Biochemist: What is the target, and where does the binder sit?

Structural biologist: It is an interferon a3-like protein from the fish Simochromis diagramma. The binder, a nanobody, lies against a mostly helical surface rich in glutamate and arginine, with a loop alongside.

Biochemist: Here is the target: MPLQDEDKLAFIVQILEEVAALFEEHRSSAPWEENTVENFLNIVNKQAEELRSCIGSHSYTTQKVQRRTEMYFKRLSNEILKKNGYSAEAWETIRNITKDHLSQCGFLVNSLGNAH

And the starting nanobody: QVQLQESGGGLVQPGGSLRLSCAASGFTSHLKNVGWFRQAPGKEREFVAASSSSVGSTNYADSVKGRFTISTDNAKNTVYLQMNSLNSGDTAVYYCAATYRYYDNMDLEENYSYWGQGTQVTVSS

Backbone model:
């Protein structure tokens, strides 16, 4: 099990970065105030940066694994935002899905932090 | 919504120098990788240089190593490409590119989401 902790951390970093990219790439259509979105993005990117510094390398996943996760988030934007015209309801669905992903990242980080 | 605008291209003699600028506007504070690509007439676009703020590193195509330098200014809204010892093989349209995603493979154009319109560099006597 010793090698899985760094792999889990790298995956969490990628999830945080993909959530941030999803919101950043489409933020002009988001229904929330600009500073609300900016504060969210600052928090998520800050957490990703802090976790990345704990890993200490410039490559945490294979390009193939990184591409598969990227494609998942691209499907979220296409099937939920674009297909539904970037409506406020579509954005609420995205918020709930990403909230679940971020909650799972917190759960995984807490399981690593039990060694503290 | 990042917008990239290149400038600084022009006509230069062999052995000369030129500095390209890429001004970024919009939501630029979280860009992870920025780079320069170029396309000569009738050829595919090729990698020139890239920089990553996530890992603080740069990467260069073999054909430009030691001659070209990528850099950014204090505002982090402008990316530069200093080109020295230019030769006719450097004649091309130069494109600035950027992305919110970190990739180790900074030389792959499919890893960049935002592109400028390009600036022409012509090396001719």
């Amino acid at each position: 099990m010793p090698l899985q902790d760094e792999d889990k951390l790298a995956f969490i970093v990628q999830i945080l970065e993909e959530v941030a990219a999803l919101f950043e790439e489409h933020r002009s259509s988001a229904p929330w105030e600009e500073n609300t979105v900016e504060n969210f993005l600052n928090i998520v990117n800050k957490q990703a940066e802090e976790l990345r510094s704990c890993i200490g390398s410039h490559s945490y996943t294979t390009q193939k694994v990184q591409r598969r996760t990227e494609m998942y988030f691209k499907r979220l934007s296409n099937e939920i935002l674009k297909k539904n015209g970037y409506s406020a309801e579509a954005w609420e669905t995205i918020r709930n899905i990403t909230k679940d992903h971020l909650s799972q990242c917190g759960f995984l980080v807490n399981s690593l932090g039990n060694a503290h | 919504q990042v917008q990239l605008q290149e400038s600084g291209g022009g006509l230069v003699q062999p052995g000369g120098s030129l500095r390209l600028s890429c001004a970024a506007s919009g939501f630029t504070s979280h860009l992870k990788n920025v780079g320069w690509f170029r396309q000569a007439p009738g050829k595919e676009r090729e990698f020139v240089a890239a920089s990553s703020s996530s890992v603080g590193s740069t990467n260069y195509a073999d054909s430009v190593k030691g001659r070209f330098t990528i850099s950014t200014d204090n505002a982090k809204n402008t990316v530069y490409l200093q080109m020295n010892s230019l030769n006719s093989g450097d004649t091309a349209v130069y494109y600035c590119a950027a992305t919110y995603r970190y990739y180790d493979n900074m030389d792959l154009e499919e890893n960049y989401s935002y592109w400028g319109q390009g600036t022409q560099v012509t090396v001719s006597s």

Structural biologist: Numbering runs sequentially along each chain, without an antibody scheme. All the structures and binding effects here come from computation rather than measurement.

Biochemist: What do K32S and Y103Q do in round one?

Structural biologist: The model finds binding much less likely. The binder's Lys32, in CDR1, starts out hydrogen-bonded to target Asn45, while its Tyr103, in CDR3, rests against Gln66 and hydrogen-bonds to Glu70. The variant has no reliable pose, and the two effects can't be separated.

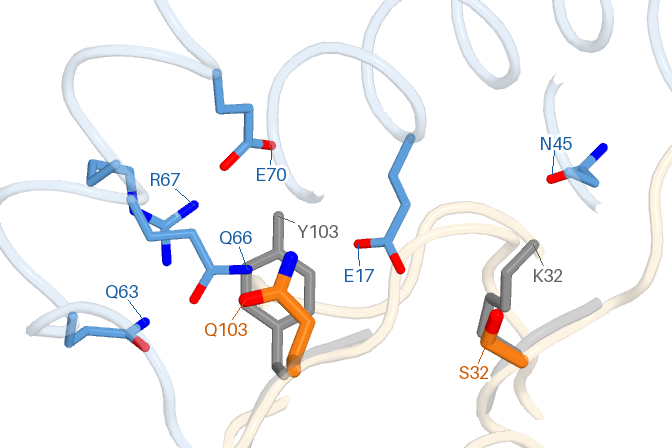
Y103Q and K32S are overlaid on the earlier pose, with old side chains gray, new ones orange, and target residues, including Asn45, Gln66 and Glu70, blue. In every panel, a dashed line is a polar contact in that particular model; the text goes by what most predictions agree on, which may be fewer bonds.

Biochemist: And H30R with D104N?

Structural biologist: Far less likely to bind, by the model. In CDR1, His30 hydrogen-bonds to target Glu24 and Asn42 and lies against Leu41 and Asn45; in CDR3, Asp104 hydrogen-bonds to Ser59. Arginine may be too long for the histidine's niche, but there is no dependable pose to check.

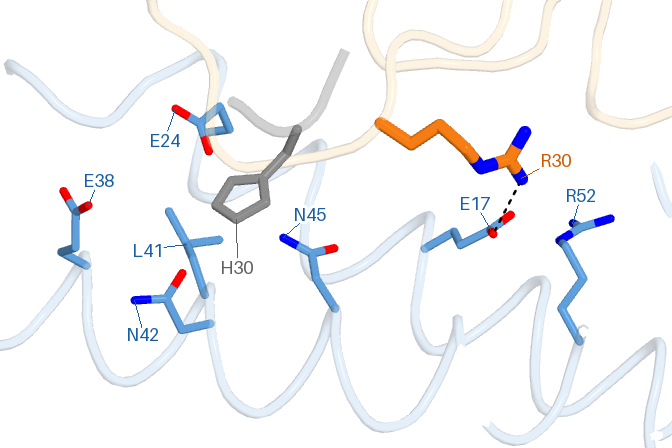
H30R is shown with target Glu24, Leu41, Asn42 and Asn45.

Biochemist: What about S113Y, in CDR3?

Structural biologist: Predicted binding is about as likely as before, so the starting design stays. Serine grazes target Glu25, whereas tyrosine hydrogen-bonds to Glu70 and Lys74, and binder Gln1 gains a bond to Glu25's backbone. These extra contacts bring no evident benefit.

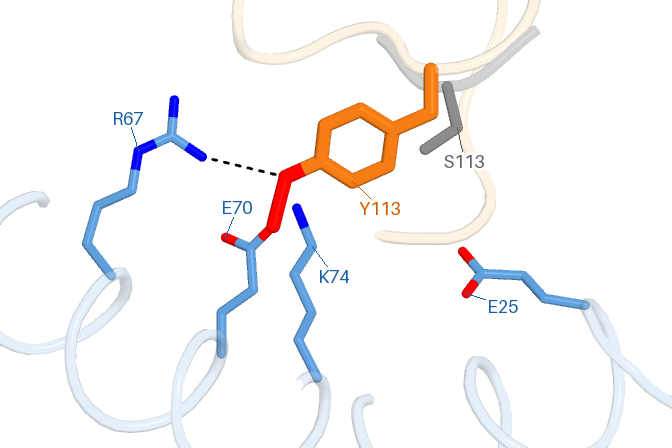
S113Y appears with target Glu25, Glu70 and Lys74.

Biochemist: Round four is Y103F.

Structural biologist: That makes binding less likely in the model. Without the hydroxyl, the hydrogen bond to target Glu70 goes and the ring only brushes Gln66 and Glu70. Binder Arg101 also stops packing against Glu70. The hydroxyl probably helps seat the ring.

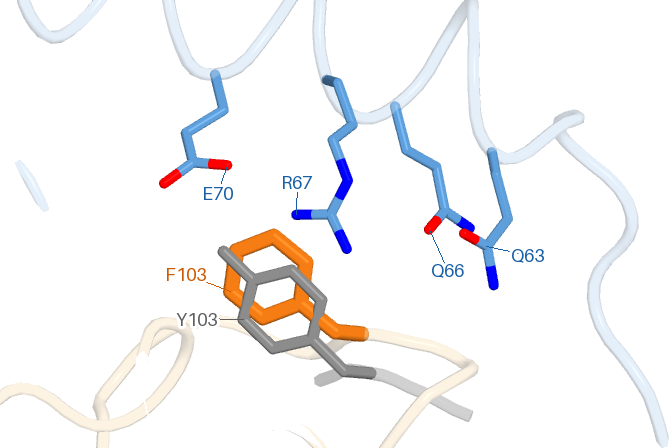
Y103F is drawn beside target Gln66 and Glu70.

Biochemist: How do N105V and Y114F fare?

Structural biologist: The modelled chance of binding falls sharply, and the variant can't be placed reliably. Both mutations strip polar groups from CDR3, but Asn105 and Tyr114 only skim target Gln63 and Glu25 respectively, so the contacts don't explain the drop.

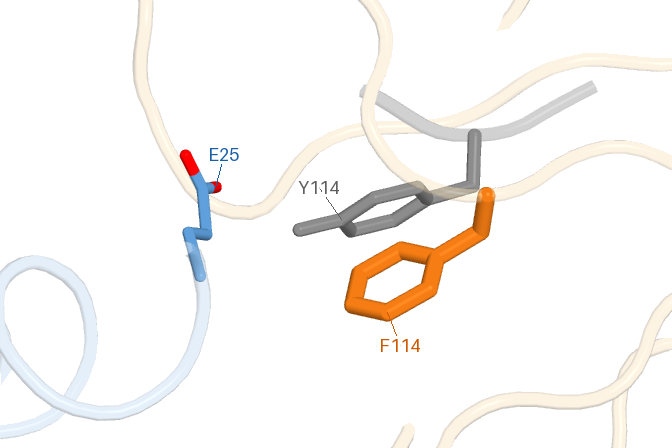
Y114F is shown with target Glu25.

Biochemist: And S113H?

Structural biologist: More likely to bind, by the model, and it becomes the current lead. A faint contact with target Glu25 gives way to a faint one with Glu70. Histidine can donate a hydrogen bond to a carboxylate, but this pose shows none, leaving the gain unexplained.

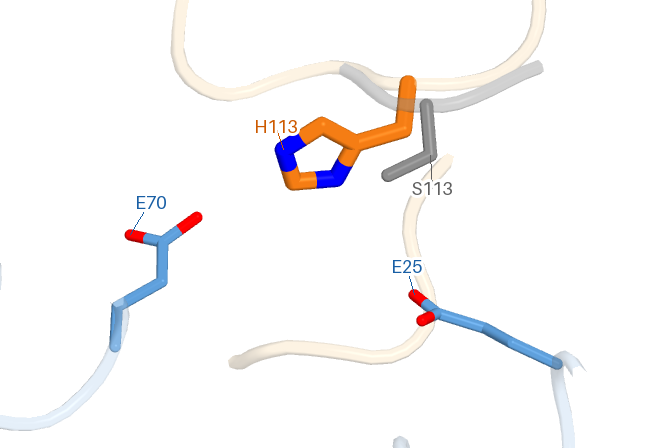
S113H appears with target Glu25 and Glu70.

Biochemist: On that lead, what do Y103F and E110D do?

Structural biologist: They lower the predicted likelihood of binding. Phe103 again loses the bond to target Glu70 and most contact with Gln66, while CDR3 position 110 hardly meets Arg67 either way. Given round four, the missing hydroxyl is the likelier cause.

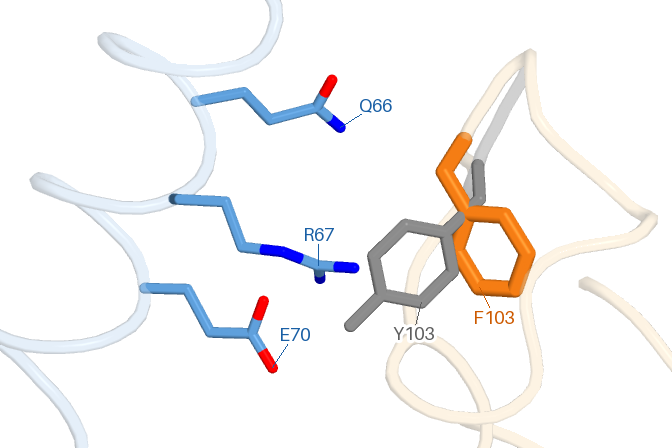
Y103F is drawn with target Gln66, Arg67 and Glu70.

Biochemist: Round eight is Y103W.

Structural biologist: The model rates this more likely to bind, so it joins His113 in the current lead. Tryptophan gives up the hydrogen bond but spreads across target Gln63, Gln66, Arg67 and Glu70. Its larger ring plausibly compensates by covering their carbon-rich stems, as phenylalanine does not. Elsewhere, binder Tyr100 gains packing against Ala21, Tyr102 a backbone hydrogen bond with Glu17, and Tyr114 a hydrogen bond to Glu25.

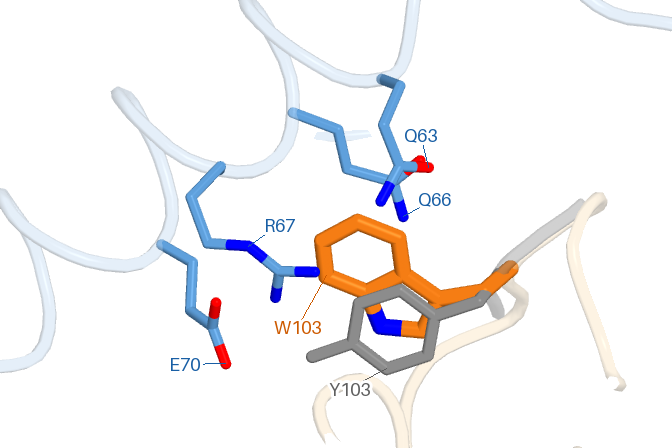
Y103W is shown with target Gln63, Gln66, Arg67 and Glu70.

Biochemist: What happens with Y100R and H113Q?

Structural biologist: Binding becomes far less likely, according to the model, and no trustworthy pose emerges. In the lead's CDR3, Tyr100 lies over target Ala21, Glu24 and Glu25, and His113 now hydrogen-bonds to Glu70. Arginine's charge may be a poor substitute for ring packing, even near glutamates, though either mutation could be responsible.

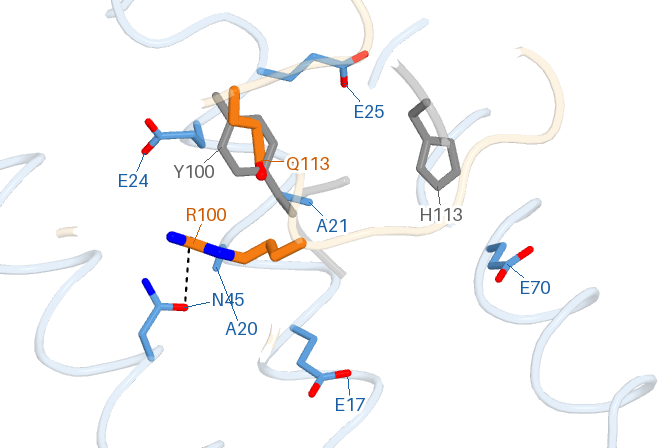
Y100R and H113Q appear with target Ala21, Glu24, Glu25 and Glu70.

Biochemist: And Y102F with Y114W?

Structural biologist: This pair is predicted to be much less likely to bind. In the lead, CDR3's Tyr102 leans on target Arg52 and makes backbone hydrogen bonds with Glu17 and Gln66, while Tyr114 packs against and hydrogen-bonds to Glu25. Lost hydroxyls or added bulk could matter, but the new pose is too uncertain to tell.

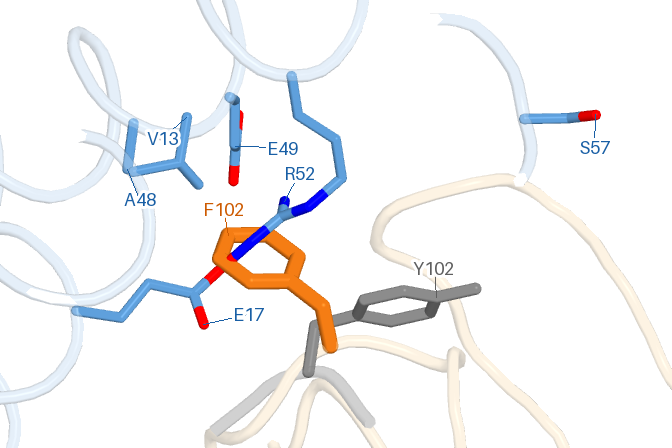
Y102F is overlaid on the earlier pose near target Glu17, Arg52 and Ser57.

Biochemist: Round eleven pairs F27D with S54K.

Structural biologist: By the model, binding is far less likely, with no convincing pose. CDR1's Phe27 sits against target Glu24 and Arg27, and CDR2's Ser54 just reaches Arg52. Each mutation could bring like charges together, aspartate near Glu24 and lysine near Arg52, and an aromatic ring is lost too.

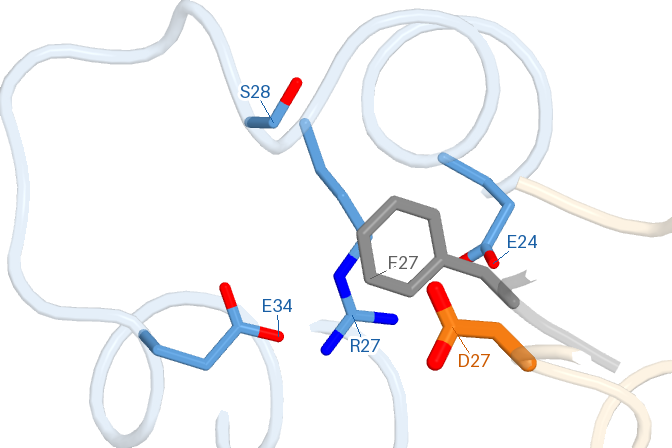
F27D is drawn with target Glu24 and Arg27.

Biochemist: What does K32G do alone?

Structural biologist: It greatly reduces the computed chance of binding, leaving the pose unresolved. Glycine removes the side chain that hydrogen-bonds to target Asn45 and may loosen CDR1. With serine also in a much poorer variant, lysine's reach seems important.

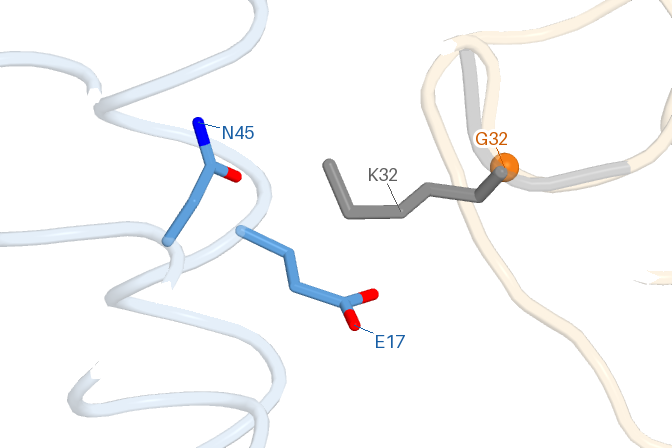
K32G is overlaid on the earlier pose beside target Glu17 and Asn45.

Biochemist: How about F27W and D104E?

Structural biologist: Together they are more likely to bind in the model, and both enter the current lead. Trp27 keeps the packing against target Glu24 and Arg27 with a larger ring. Asp104 by now hydrogen-bonds to target His58; the longer Glu104 lies against that histidine and bonds to Ser59's backbone. Binder Asn105 also gains a hydrogen bond to Gln63. Neither mutation can be credited alone.

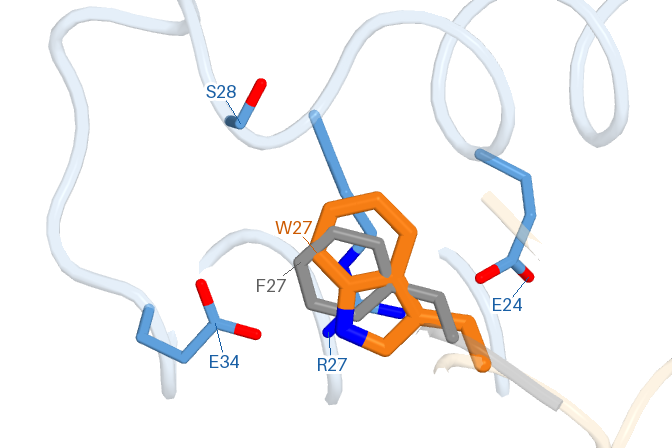
F27W is shown with target Glu24 and Arg27.

Biochemist: And W103Y with E109A?

Structural biologist: Less likely to bind, the model says. Tyrosine regains the bond to target Glu70 but loses tryptophan's packing against Gln63 and Arg67. Binder Glu110 gains a salt bridge to Arg67, while Tyr102 loses its backbone bond with Glu17. CDR3 position 109 has no consistent target contact either way, so this fits round eight's preference for the broader ring.

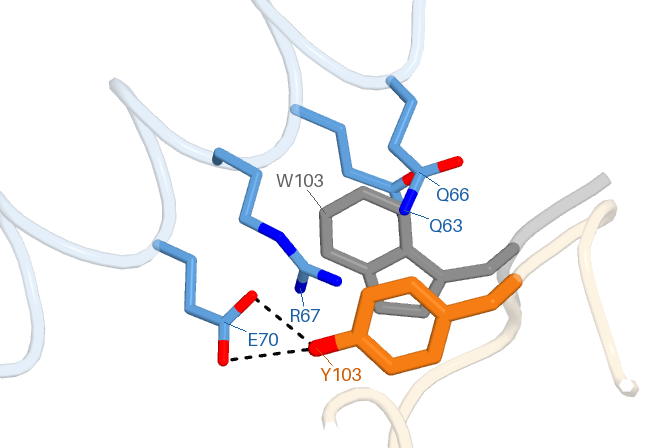
W103Y appears with target Gln63, Gln66, Arg67 and Glu70.

Biochemist: What about S54A and Y102S?

Structural biologist: The predicted likelihood of binding drops steeply, and no pose is dependable. Ser54 only grazes target Glu17 and Arg52, whereas Tyr102 covers Arg52 and, besides its backbone bonds, now hydrogen-bonds to Ser57's backbone. Losing that tyrosine is the probable cause, though it isn't isolated.

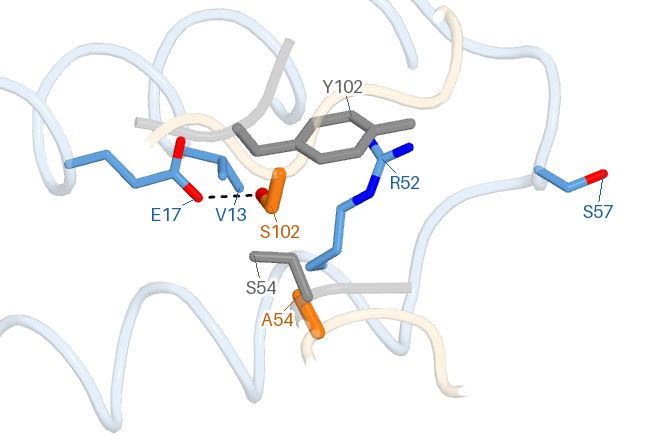
Y102S and S54A are drawn with target Glu17, Arg52 and Ser57.

Biochemist: Which design comes out best?

Structural biologist: The one from round thirteen, carrying F27W, Y103W, D104E and S113H. The model finds it far more likely to bind than the start, with moderate confidence in the interface. Its sequence is: QVQLQESGGGLVQPGGSLRLSCAASGWTSHLKNVGWFRQAPGKEREFVAASSSSVGSTNYADSVKGRFTISTDNAKNTVYLQMNSLNSGDTAVYYCAATYRYWENMDLEENYHYWGQGTQVTVSS

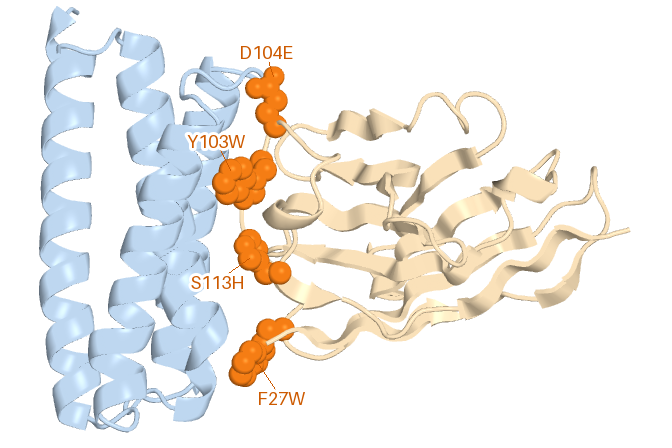
The final complex shows the target in pale blue, the binder in pale orange and the mutated side chains as orange spheres.

Biochemist: So what does this target want from a binder?

Structural biologist: The predictions favor aromatic rings laid over long polar side chains, with hydrogen bonds around them. CDR3 carries most of the interface: Tyr100 on target Glu24 and Glu25, Arg101 salt-bridged to Glu18 and Glu25, Tyr102 on Arg52, and Trp103 across Gln63, Gln66 and Arg67. Around these, binder Glu104 reaches the target's loop, His113 bonds to Glu70, and Tyr114 to Glu25. In CDR1, they favor an aromatic at 27, His30 by target Asn42, and Lys32 reaching Asn45.

They disfavor removing the Lys32 side chain or putting phenylalanine at 103. On the weaker evidence of paired mutations, they also argue against replacing His30 or the tyrosines at 100, 102 and 114, and against placing like charges together.